# Nanobody mutants against a Vibrio site-specific integrase

The target is a site-specific integrase from Vibrio, possibly a single domain of it.

Target sequence: MTLLRQQLIDEMAVRRFSPKTHASYLRWVKELSTTYDLSPDLLTDQQISVYLRTLTTERSLSSSTCAQALNAILFFYRAVLNREF

Starting nanobody, numbered sequentially along the chain: QVQLQESGGGLVQAGGSLRLSCAASGRTESIAAMGWFRQAPGKEREFVATINSVGTKTYYTDSVKGRFTISRDNAKNTVYLQMNSLKPDDTAVYYCAAAIFPRRTYRYPEDYNYWGQGTQVTVSS

In silico complex, binder last:
């Protein structure tokens, strides 16, 4: 996680994301990893999909909060792992 | 939709060994964990062991620690339970189960979404 976390920080820094966005994206990627107890590079597309679905179906998070999670996770996979899902 | 098929049960003398297999098919990439439960006559189904999707984290009920080993072959979507030093108290129907949703422990039947039909293990004294 440490290498991937630093890579995420670097990609956000290059794009001049606000400090609030930095904190939010780091938190969502850590949340995803902690939920499965796996480094996020080991998750399947289907596992990521299940996680995103549980934010509404089990945790009843608002649509804006779920959009924040989706944006953070999409950015991480595209910018850090060069992966789309 | 996930389908689970157990195999490897049978009759064995106390002190013997068996290896159970559970082959998963269908939409297996969404599986977060797989586990083994067992049910002896007149008893409730009890947790035996669980393994996460990549095989890096395992848990065992206390009565089987040191004797049973759960493992998986991800290329075959198959989970194994190697049962050594079997005792008559291990006699039960053994069920394979698959969890789709991530959970903290995977130790309760409610954590699992799909179940096999079970395989009988009988340990004679």
């Amino acid at each position: 996680m440490t290498l991937l976390r630093q890579q995420l920080i670097d990609e956000m820094a290059v794009r001049r994301f606000s400090p609030k966005t930095h904190a939010s994206y780091l938190r969502w990627v850590k949340e995803l990893s902690t939920t499965y107890d796996l480094s996020p590079d080991l998750l399947t597309d289907q596992q990521i999909s299940v996680y995103l679905r549980t934010l509404t179906t089990e945790r009843s998070l608002s649509s804006s909060t779920c959009a924040q999670a989706l944006n953070a996770i999409l950015f991480f996979y595209r910018a850090v792992l060069n992966r789309e899902f | 939709q996930v389908q689970l098929q157990e195999s490897g049960g049978g009759l064995v003398q106390a002190g013997g060994s068996l290896r159970l297999s559970c082959a998963a098919s269908g939409r297996t990439e969404s599986i977060a964990a797989m586990g083994w439960f067992r049910q002896a006559p007149g008893k409730e189904r009890e947790f035996v062991a669980t393994i996460n999707s990549v095989g890096t984290k395992t848990y065992y009920t206390d009565s089987v620690k040191g004797r049973f080993t759960i493992s998986r072959d991800n290329a075959k979507n198959t989970v194994y339970l190697q049962m050594n030093s079997l005792k008559p108290d291990d006699t039960a129907v053994y069920y394979c189960a698959a969890a789709i949703f991530p959970r903290r422990t995977y130790r309760y039947p409610e954590d699992y979404n799909y179940w096999g039909q079970g395989t009988q293990v009988t340990v004679s004294s």

All structures and binding effects described here are computed, not measured in the laboratory.

## R103→I

With R103→I in CDR3, the nanobody is far less likely to bind, by the model. In the parent, the starting design, R103 forms a salt bridge with E58 on a target helix. Isoleucine has neither the charge nor the reach for that, and the mutant finds no reliable binding mode. The lost charge pair may contribute, as may a branched side chain disturbing the loop.

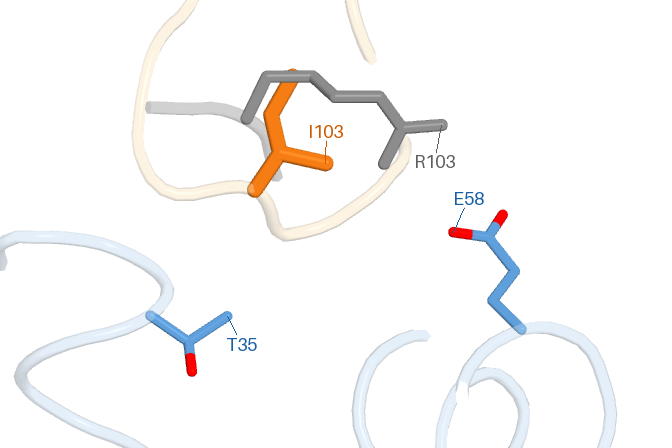
R103→I near target T35 and E58, with the old side chain in gray, the new one in orange and target residues in blue. Only one of the repeated predictions is pictured each time, with dashes for its possible hydrogen bonds; the text counts only contacts that most of the models share.

## E29→Q

The CDR1 mutation E29→Q comes out about level with the parent in the prediction. E29 hydrogen-bonds through its backbone to target T44 and rests against Q46. Glutamine, similar in size but neutral, keeps both contacts, adds a backbone hydrogen bond to Q46 and packs against T44. Binder S30 also engages Q46, and binder I100 meets target V50. These extra contacts bring no net gain, and the parent stays.

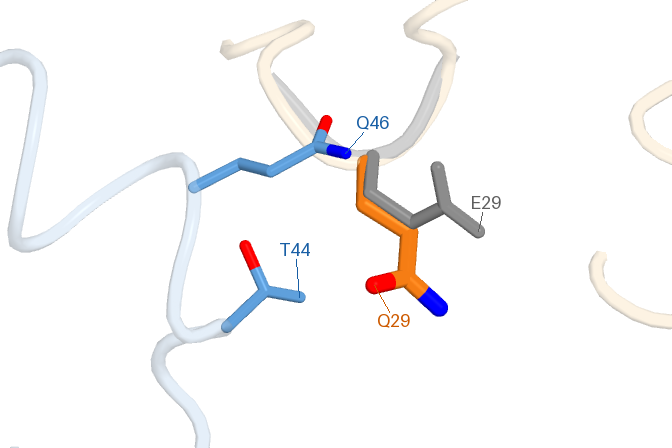
E29→Q beside target T44 and Q46.

## R27→N

R27→N, also in CDR1, is predicted to stabilize the complex. The arginine has no persistent contact with the target, and asparagine only grazes target Q46. Binder I100 settles against target V50, but it did so in the previous mutant without benefit, so the contacts explain little. Perhaps a short, neutral residue lets CDR1 sit more comfortably. This mutant becomes the parent.

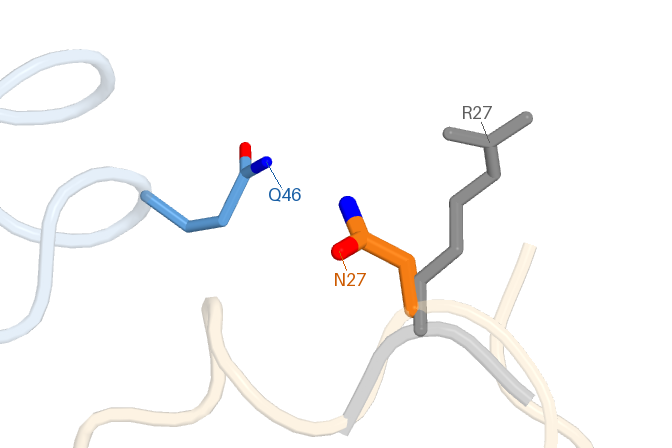
R27→N near target Q46.

## S53→L

S53→L in CDR2 comes out far behind in the prediction. The small serine hydrogen-bonds to Q47 on the target helix. Leucine is bulkier and has no polar group to offer that amide, and the model cannot place the mutant with confidence. Both the lost bond and crowding are plausible causes.

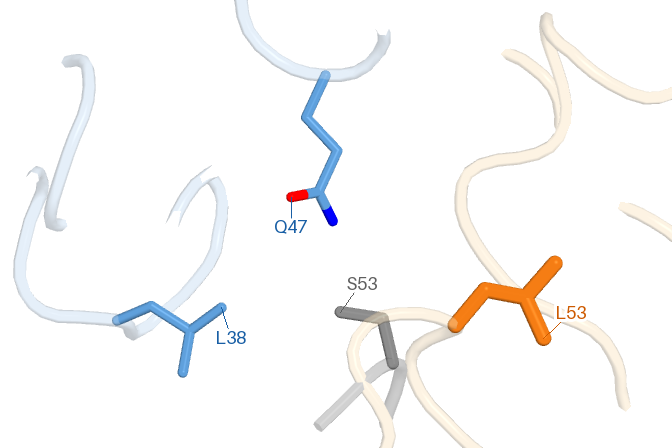
S53→L with target L38 and Q47.

## E29→T

By the model, E29→T makes the nanobody less likely to bind. Threonine keeps the backbone hydrogen bond to target T44 but gives up the packing that glutamate makes against T44 and Q46 in the current parent. Binder I100 also loses target V50. Since glutamine is tolerated here, side-chain length probably matters more than charge. E29 stays.

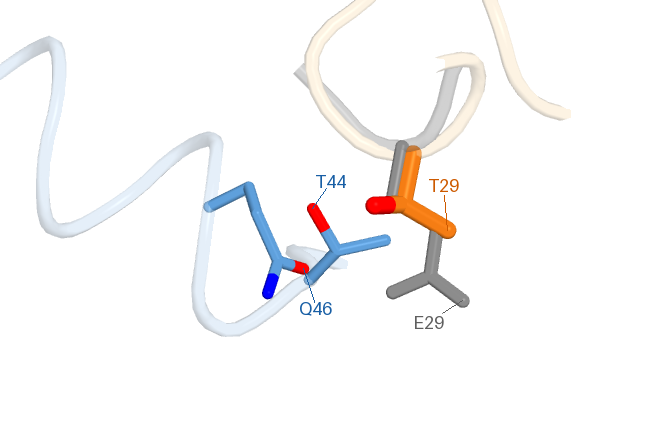
E29→T beside target T44 and Q46.

## E29→S and N52→D

Together, E29→S in CDR1 and N52→D in CDR2 are predicted to destabilize the complex severely. No dependable pose emerges. Serine is probably too short to lie against target T44 and Q46 as glutamate does. Aspartate puts a negative charge where N52 brushes target L38, next to the acidic D37. Either mutation could be responsible.

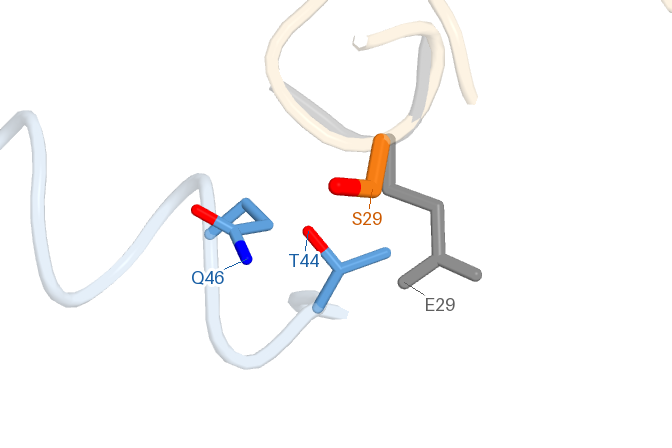
E29→S overlaid on the parent's pose, with target T44 and Q46.

## S30→N and I100→K

The mutant carrying S30→N in CDR1 and I100→K in CDR3 falls far behind the parent in the prediction. S30 lightly touches target Q46, Q47 and V50, while I100 makes a hydrophobic contact with V50. The mutant has no convincing placement. Asparagine may crowd the helix, and lysine brings a charge to a nonpolar contact, but their effects cannot be separated.

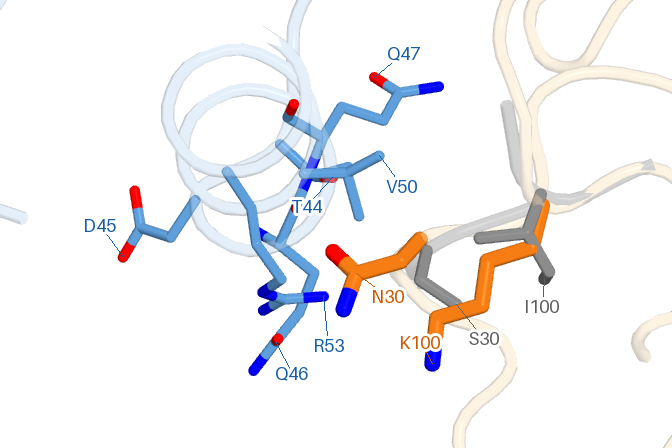
S30→N and I100→K overlaid on the parent's pose, near target residues including Q46, Q47 and V50.

## S30→K

S30→K alone is predicted to destabilize the complex badly. Serine's light contact with target Q46, Q47 and V50 gives way to an uncertain pose. Light contact evidently need not mean spare room: position 30 may sit too close to the helix for a long, charged side chain.

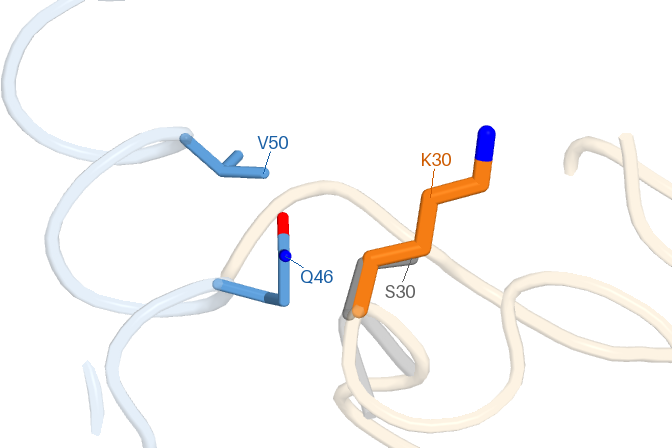
S30→K overlaid on the parent's pose, with target Q46 and V50.

## S53→G

S53→G leaves the nanobody much less likely to bind, by the model. Glycine removes the hydroxyl available to bond with target Q47, and no well-defined complex results. Glycine cannot crowd anything, so bulk does not account for both this and the leucine result. The common thread appears to be the missing serine hydrogen bond, though glycine may also loosen CDR2.

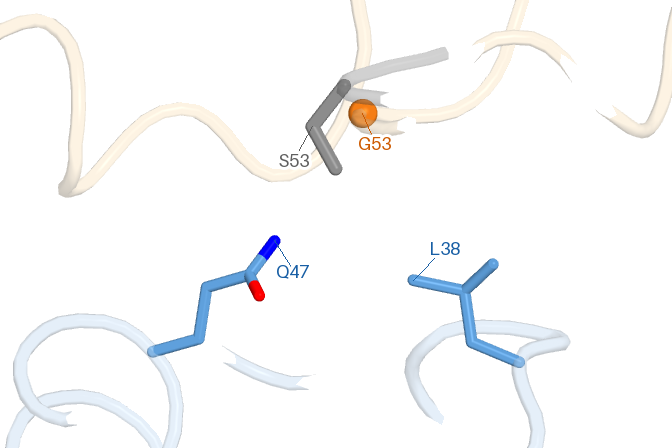
S53→G with target L38 and Q47.

## S30→G and P102→R

Combining S30→G with P102→R in CDR3 puts the mutant far behind in the prediction. In the parent, P102 nestles against target T35 and Y36, a natural fit for a compact nonpolar ring. Arginine is long, flexible and charged, while glycine strips away the side chain beside target Q46, Q47 and V50. The model settles on no pose, and either loop could be the cause.

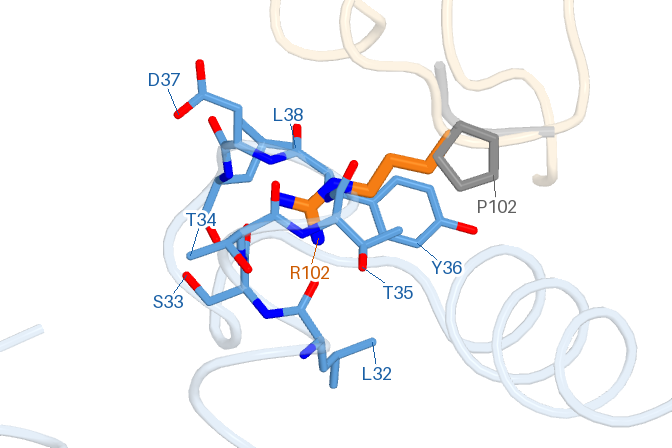
P102→R overlaid on the parent's pose, with target residues L32 through L38.

## E29→Q and S30→A

With E29→Q and S30→A, the nanobody is more likely to bind, by the model. The contacts hardly change. Q29 keeps the backbone hydrogen bond to target T44 and the packing against T44 and Q46, and A30 skims Q46, Q47 and V50 as serine did. Alanine's methyl may suit a snug spot beside a valine. E29→Q alone made no difference earlier, but that was before R27→N, so the gain belongs to the pair. Both mutations enter the parent.

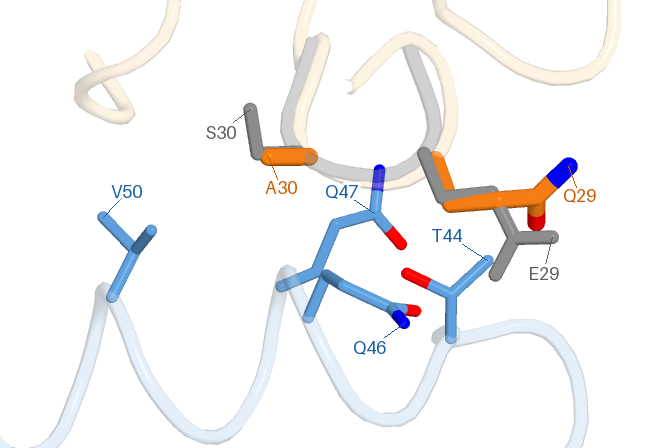
E29→Q and S30→A against target T44, Q46, Q47 and V50.

## A30→H and S53→E

A30→H with S53→E is predicted to destabilize the complex greatly. Histidine puts a ring where alanine just fits beside target Q46, Q47 and V50. Glutamate can accept hydrogen bonds, but it is charged and probably too long to reproduce serine's bond to Q47. The binding mode becomes uncertain, in line with earlier losses at both positions.

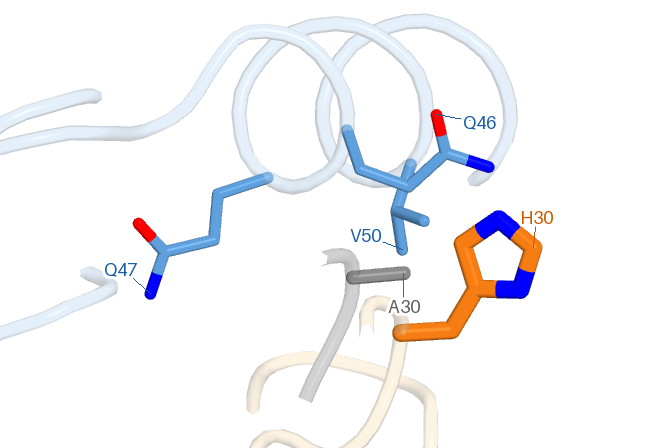
A30→H beside target Q46, Q47 and V50.

## F101→L and N113→D

The CDR3 pair F101→L and N113→D comes out ahead in the prediction. F101 packs against target V50 and T54, whereas the smaller leucine only brushes those two and E58. Position 113 has no lasting target contact as either residue. Binder R103 even loses its salt bridge to E58, so that bridge is apparently dispensable here, and the R103→I result may reflect more than a lost charge pair.

The contacts do not explain this gain. Leucine might ease the fit of CDR3, or aspartate might influence the loop's shape. Both are carried forward.

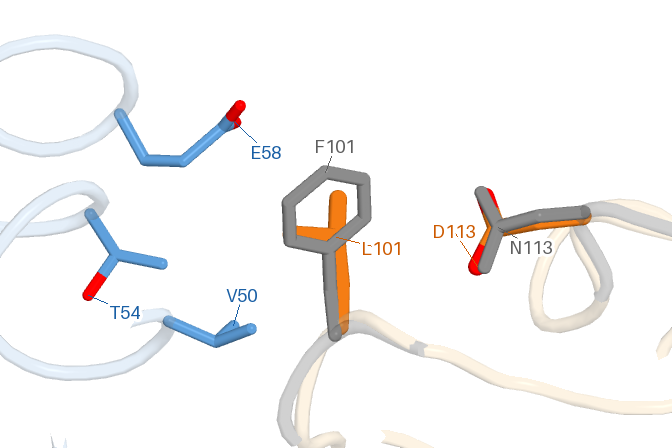
F101→L and N113→D, with target V50, T54 and E58.

## V54→I and L101→G

By the model, V54→I in CDR2 plus L101→G makes binding far less likely. V54 normally sits against L38 in a target loop, and isoleucine enlarges it by one carbon. Glycine removes the side chain facing target V50, T54 and E58 and makes CDR3 more flexible. The mutant cannot be placed reliably. Glycine is the more drastic change, but neither is tested alone.

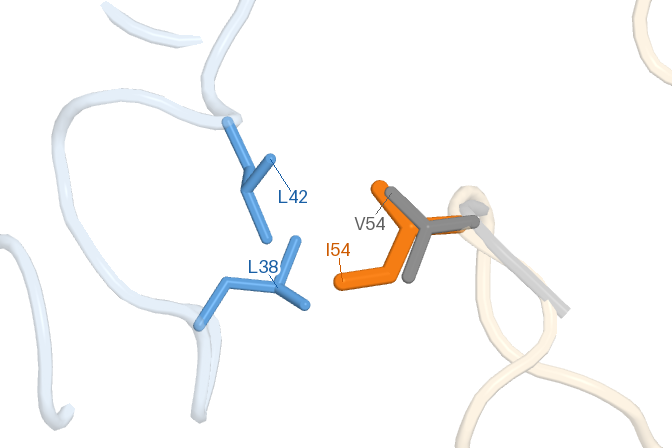
V54→I overlaid on the parent's pose, with target L38 and L42.

## I31→N and S53→T

I31→N in CDR1, paired with S53→T, comes out far behind in the prediction. Both parent residues hydrogen-bond to target Q47, I31 through its backbone, and the mutant has no clear pose. Asparagine could in principle keep a backbone bond, but it replaces a hydrophobic side chain that may brace the loop. Threonine keeps a hydroxyl, though its extra methyl could misalign it.

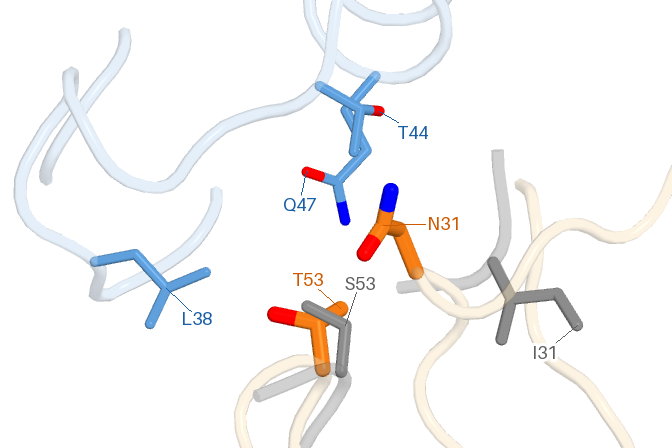
I31→N and S53→T overlaid on the parent's pose, with target L38, T44 and Q47.

## V54→L

V54→L is predicted to destabilize the complex. Leucine keeps valine's contact with target L38 and reaches L42 as well. More hydrophobic contact looks attractive, but the longer side chain may hold CDR2 slightly away from its best position. The parent keeps valine.

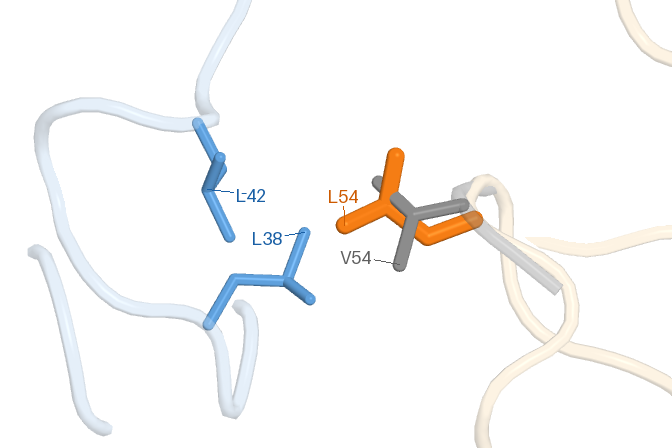
V54→L against target L38 and L42.

## I31→V and L101→F

The mutant with I31→V and L101→F trails the parent in the prediction. Valine preserves the backbone hydrogen bond to target Q47, and phenylalanine restores fuller packing against V50 and T54, while binder Q29 stops packing against target T44. The result is consistent with a preference for leucine at 101, but the smaller residue at 31 could equally have shifted CDR1. Neither mutation is kept.

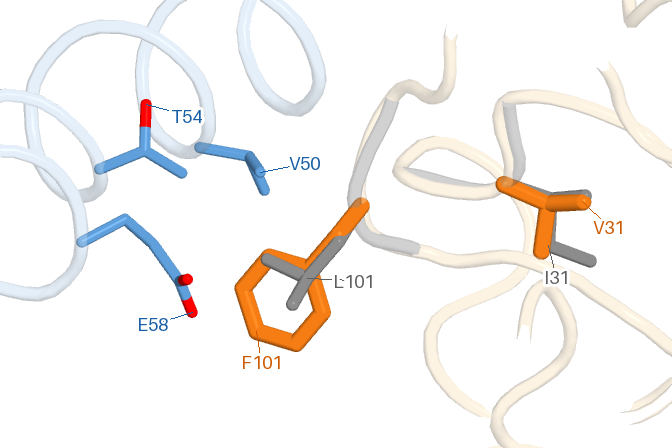
I31→V and L101→F, with target V50, T54 and E58.

## N52→M and V54→R

N52→M with V54→R makes the nanobody much less likely to bind, by the model. Methionine loses asparagine's slight contact with target L38. Arginine still lies against L38 and adds a hydrogen bond to the backbone of target L42. That bond may not repay the cost of placing a large, charged group among leucines, although the change at 52 could also be to blame.

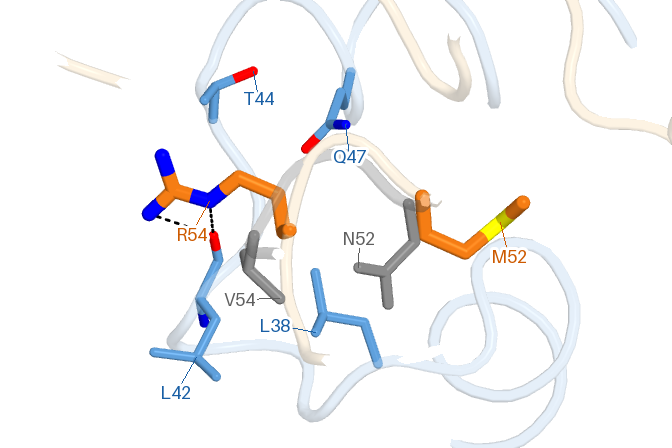
N52→M and V54→R near target L38, L42, T44 and Q47.

## P102→Q

P102→Q is predicted to destabilize the complex severely. Proline's packing against target T35 and Y36 is replaced by no trustworthy pose at all. This single mutation shows the position is sensitive in its own right. Proline probably both supplies a nonpolar surface for the tyrosine and fixes the bend of CDR3, jobs that glutamine and arginine would do poorly.

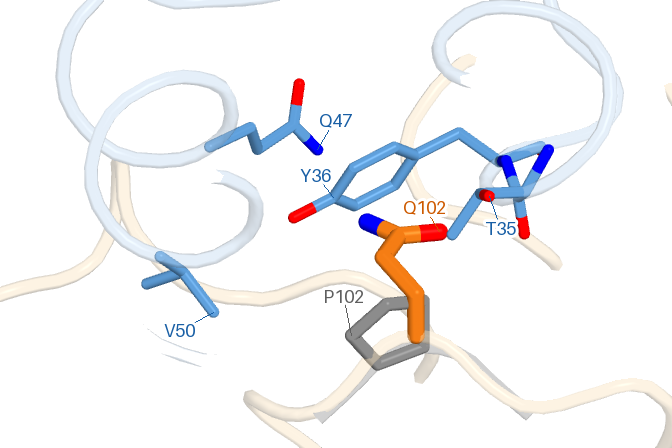
P102→Q overlaid on the parent's pose, with target T35, Y36, Q47 and V50.

## What this target wants from a binder

The best design carries R27→N, E29→Q, S30→A, F101→L and N113→D. It comes out far ahead of the starting nanobody in the prediction, with a confidently modelled interface.

Final sequence: QVQLQESGGGLVQAGGSLRLSCAASGNTQAIAAMGWFRQAPGKEREFVATINSVGTKTYYTDSVKGRFTISRDNAKNTVYLQMNSLKPDDTAVYYCAAAILPRRTYRYPEDYDYWGQGTQVTVSS

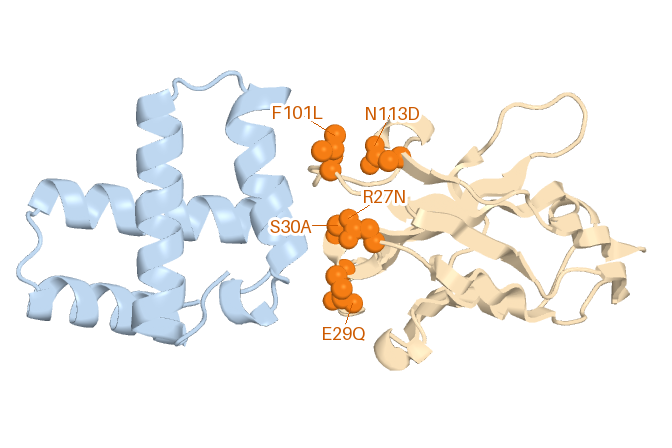
The final complex, with the target in pale blue, the binder in pale orange and side chains that differ from the start as orange spheres.

Around target T44, Q46 and Q47, the predictions favor closely fitted polar contacts. Binder Q29 and I31 make backbone hydrogen bonds to T44 and Q47, respectively, and S53 also bonds to Q47. Position 29 does best with a long side chain such as glutamine, position 30 with a small one such as alanine, and position 53 only with serine among those tried. Asparagine is preferred to arginine at 27.

On the neighboring surface, the predictions favor nonpolar side chains of modest size: binder P102 against target T35 and Y36, V54 against L38, and I100 against V50. Leucine at 101 is favored in combination with D113. Binder A32 packs against target Y36 and K57 forms a salt bridge with target D37, though neither is tested by mutation. Arginine at 103 is preferred to isoleucine, even though its salt bridge does not persist.

The predictions argue against bulk at 30 and 54, shortening 29, and replacing S53 or P102. They also caution against judging by added contacts, since several mutants gain some without coming out ahead, while the best design gives some up.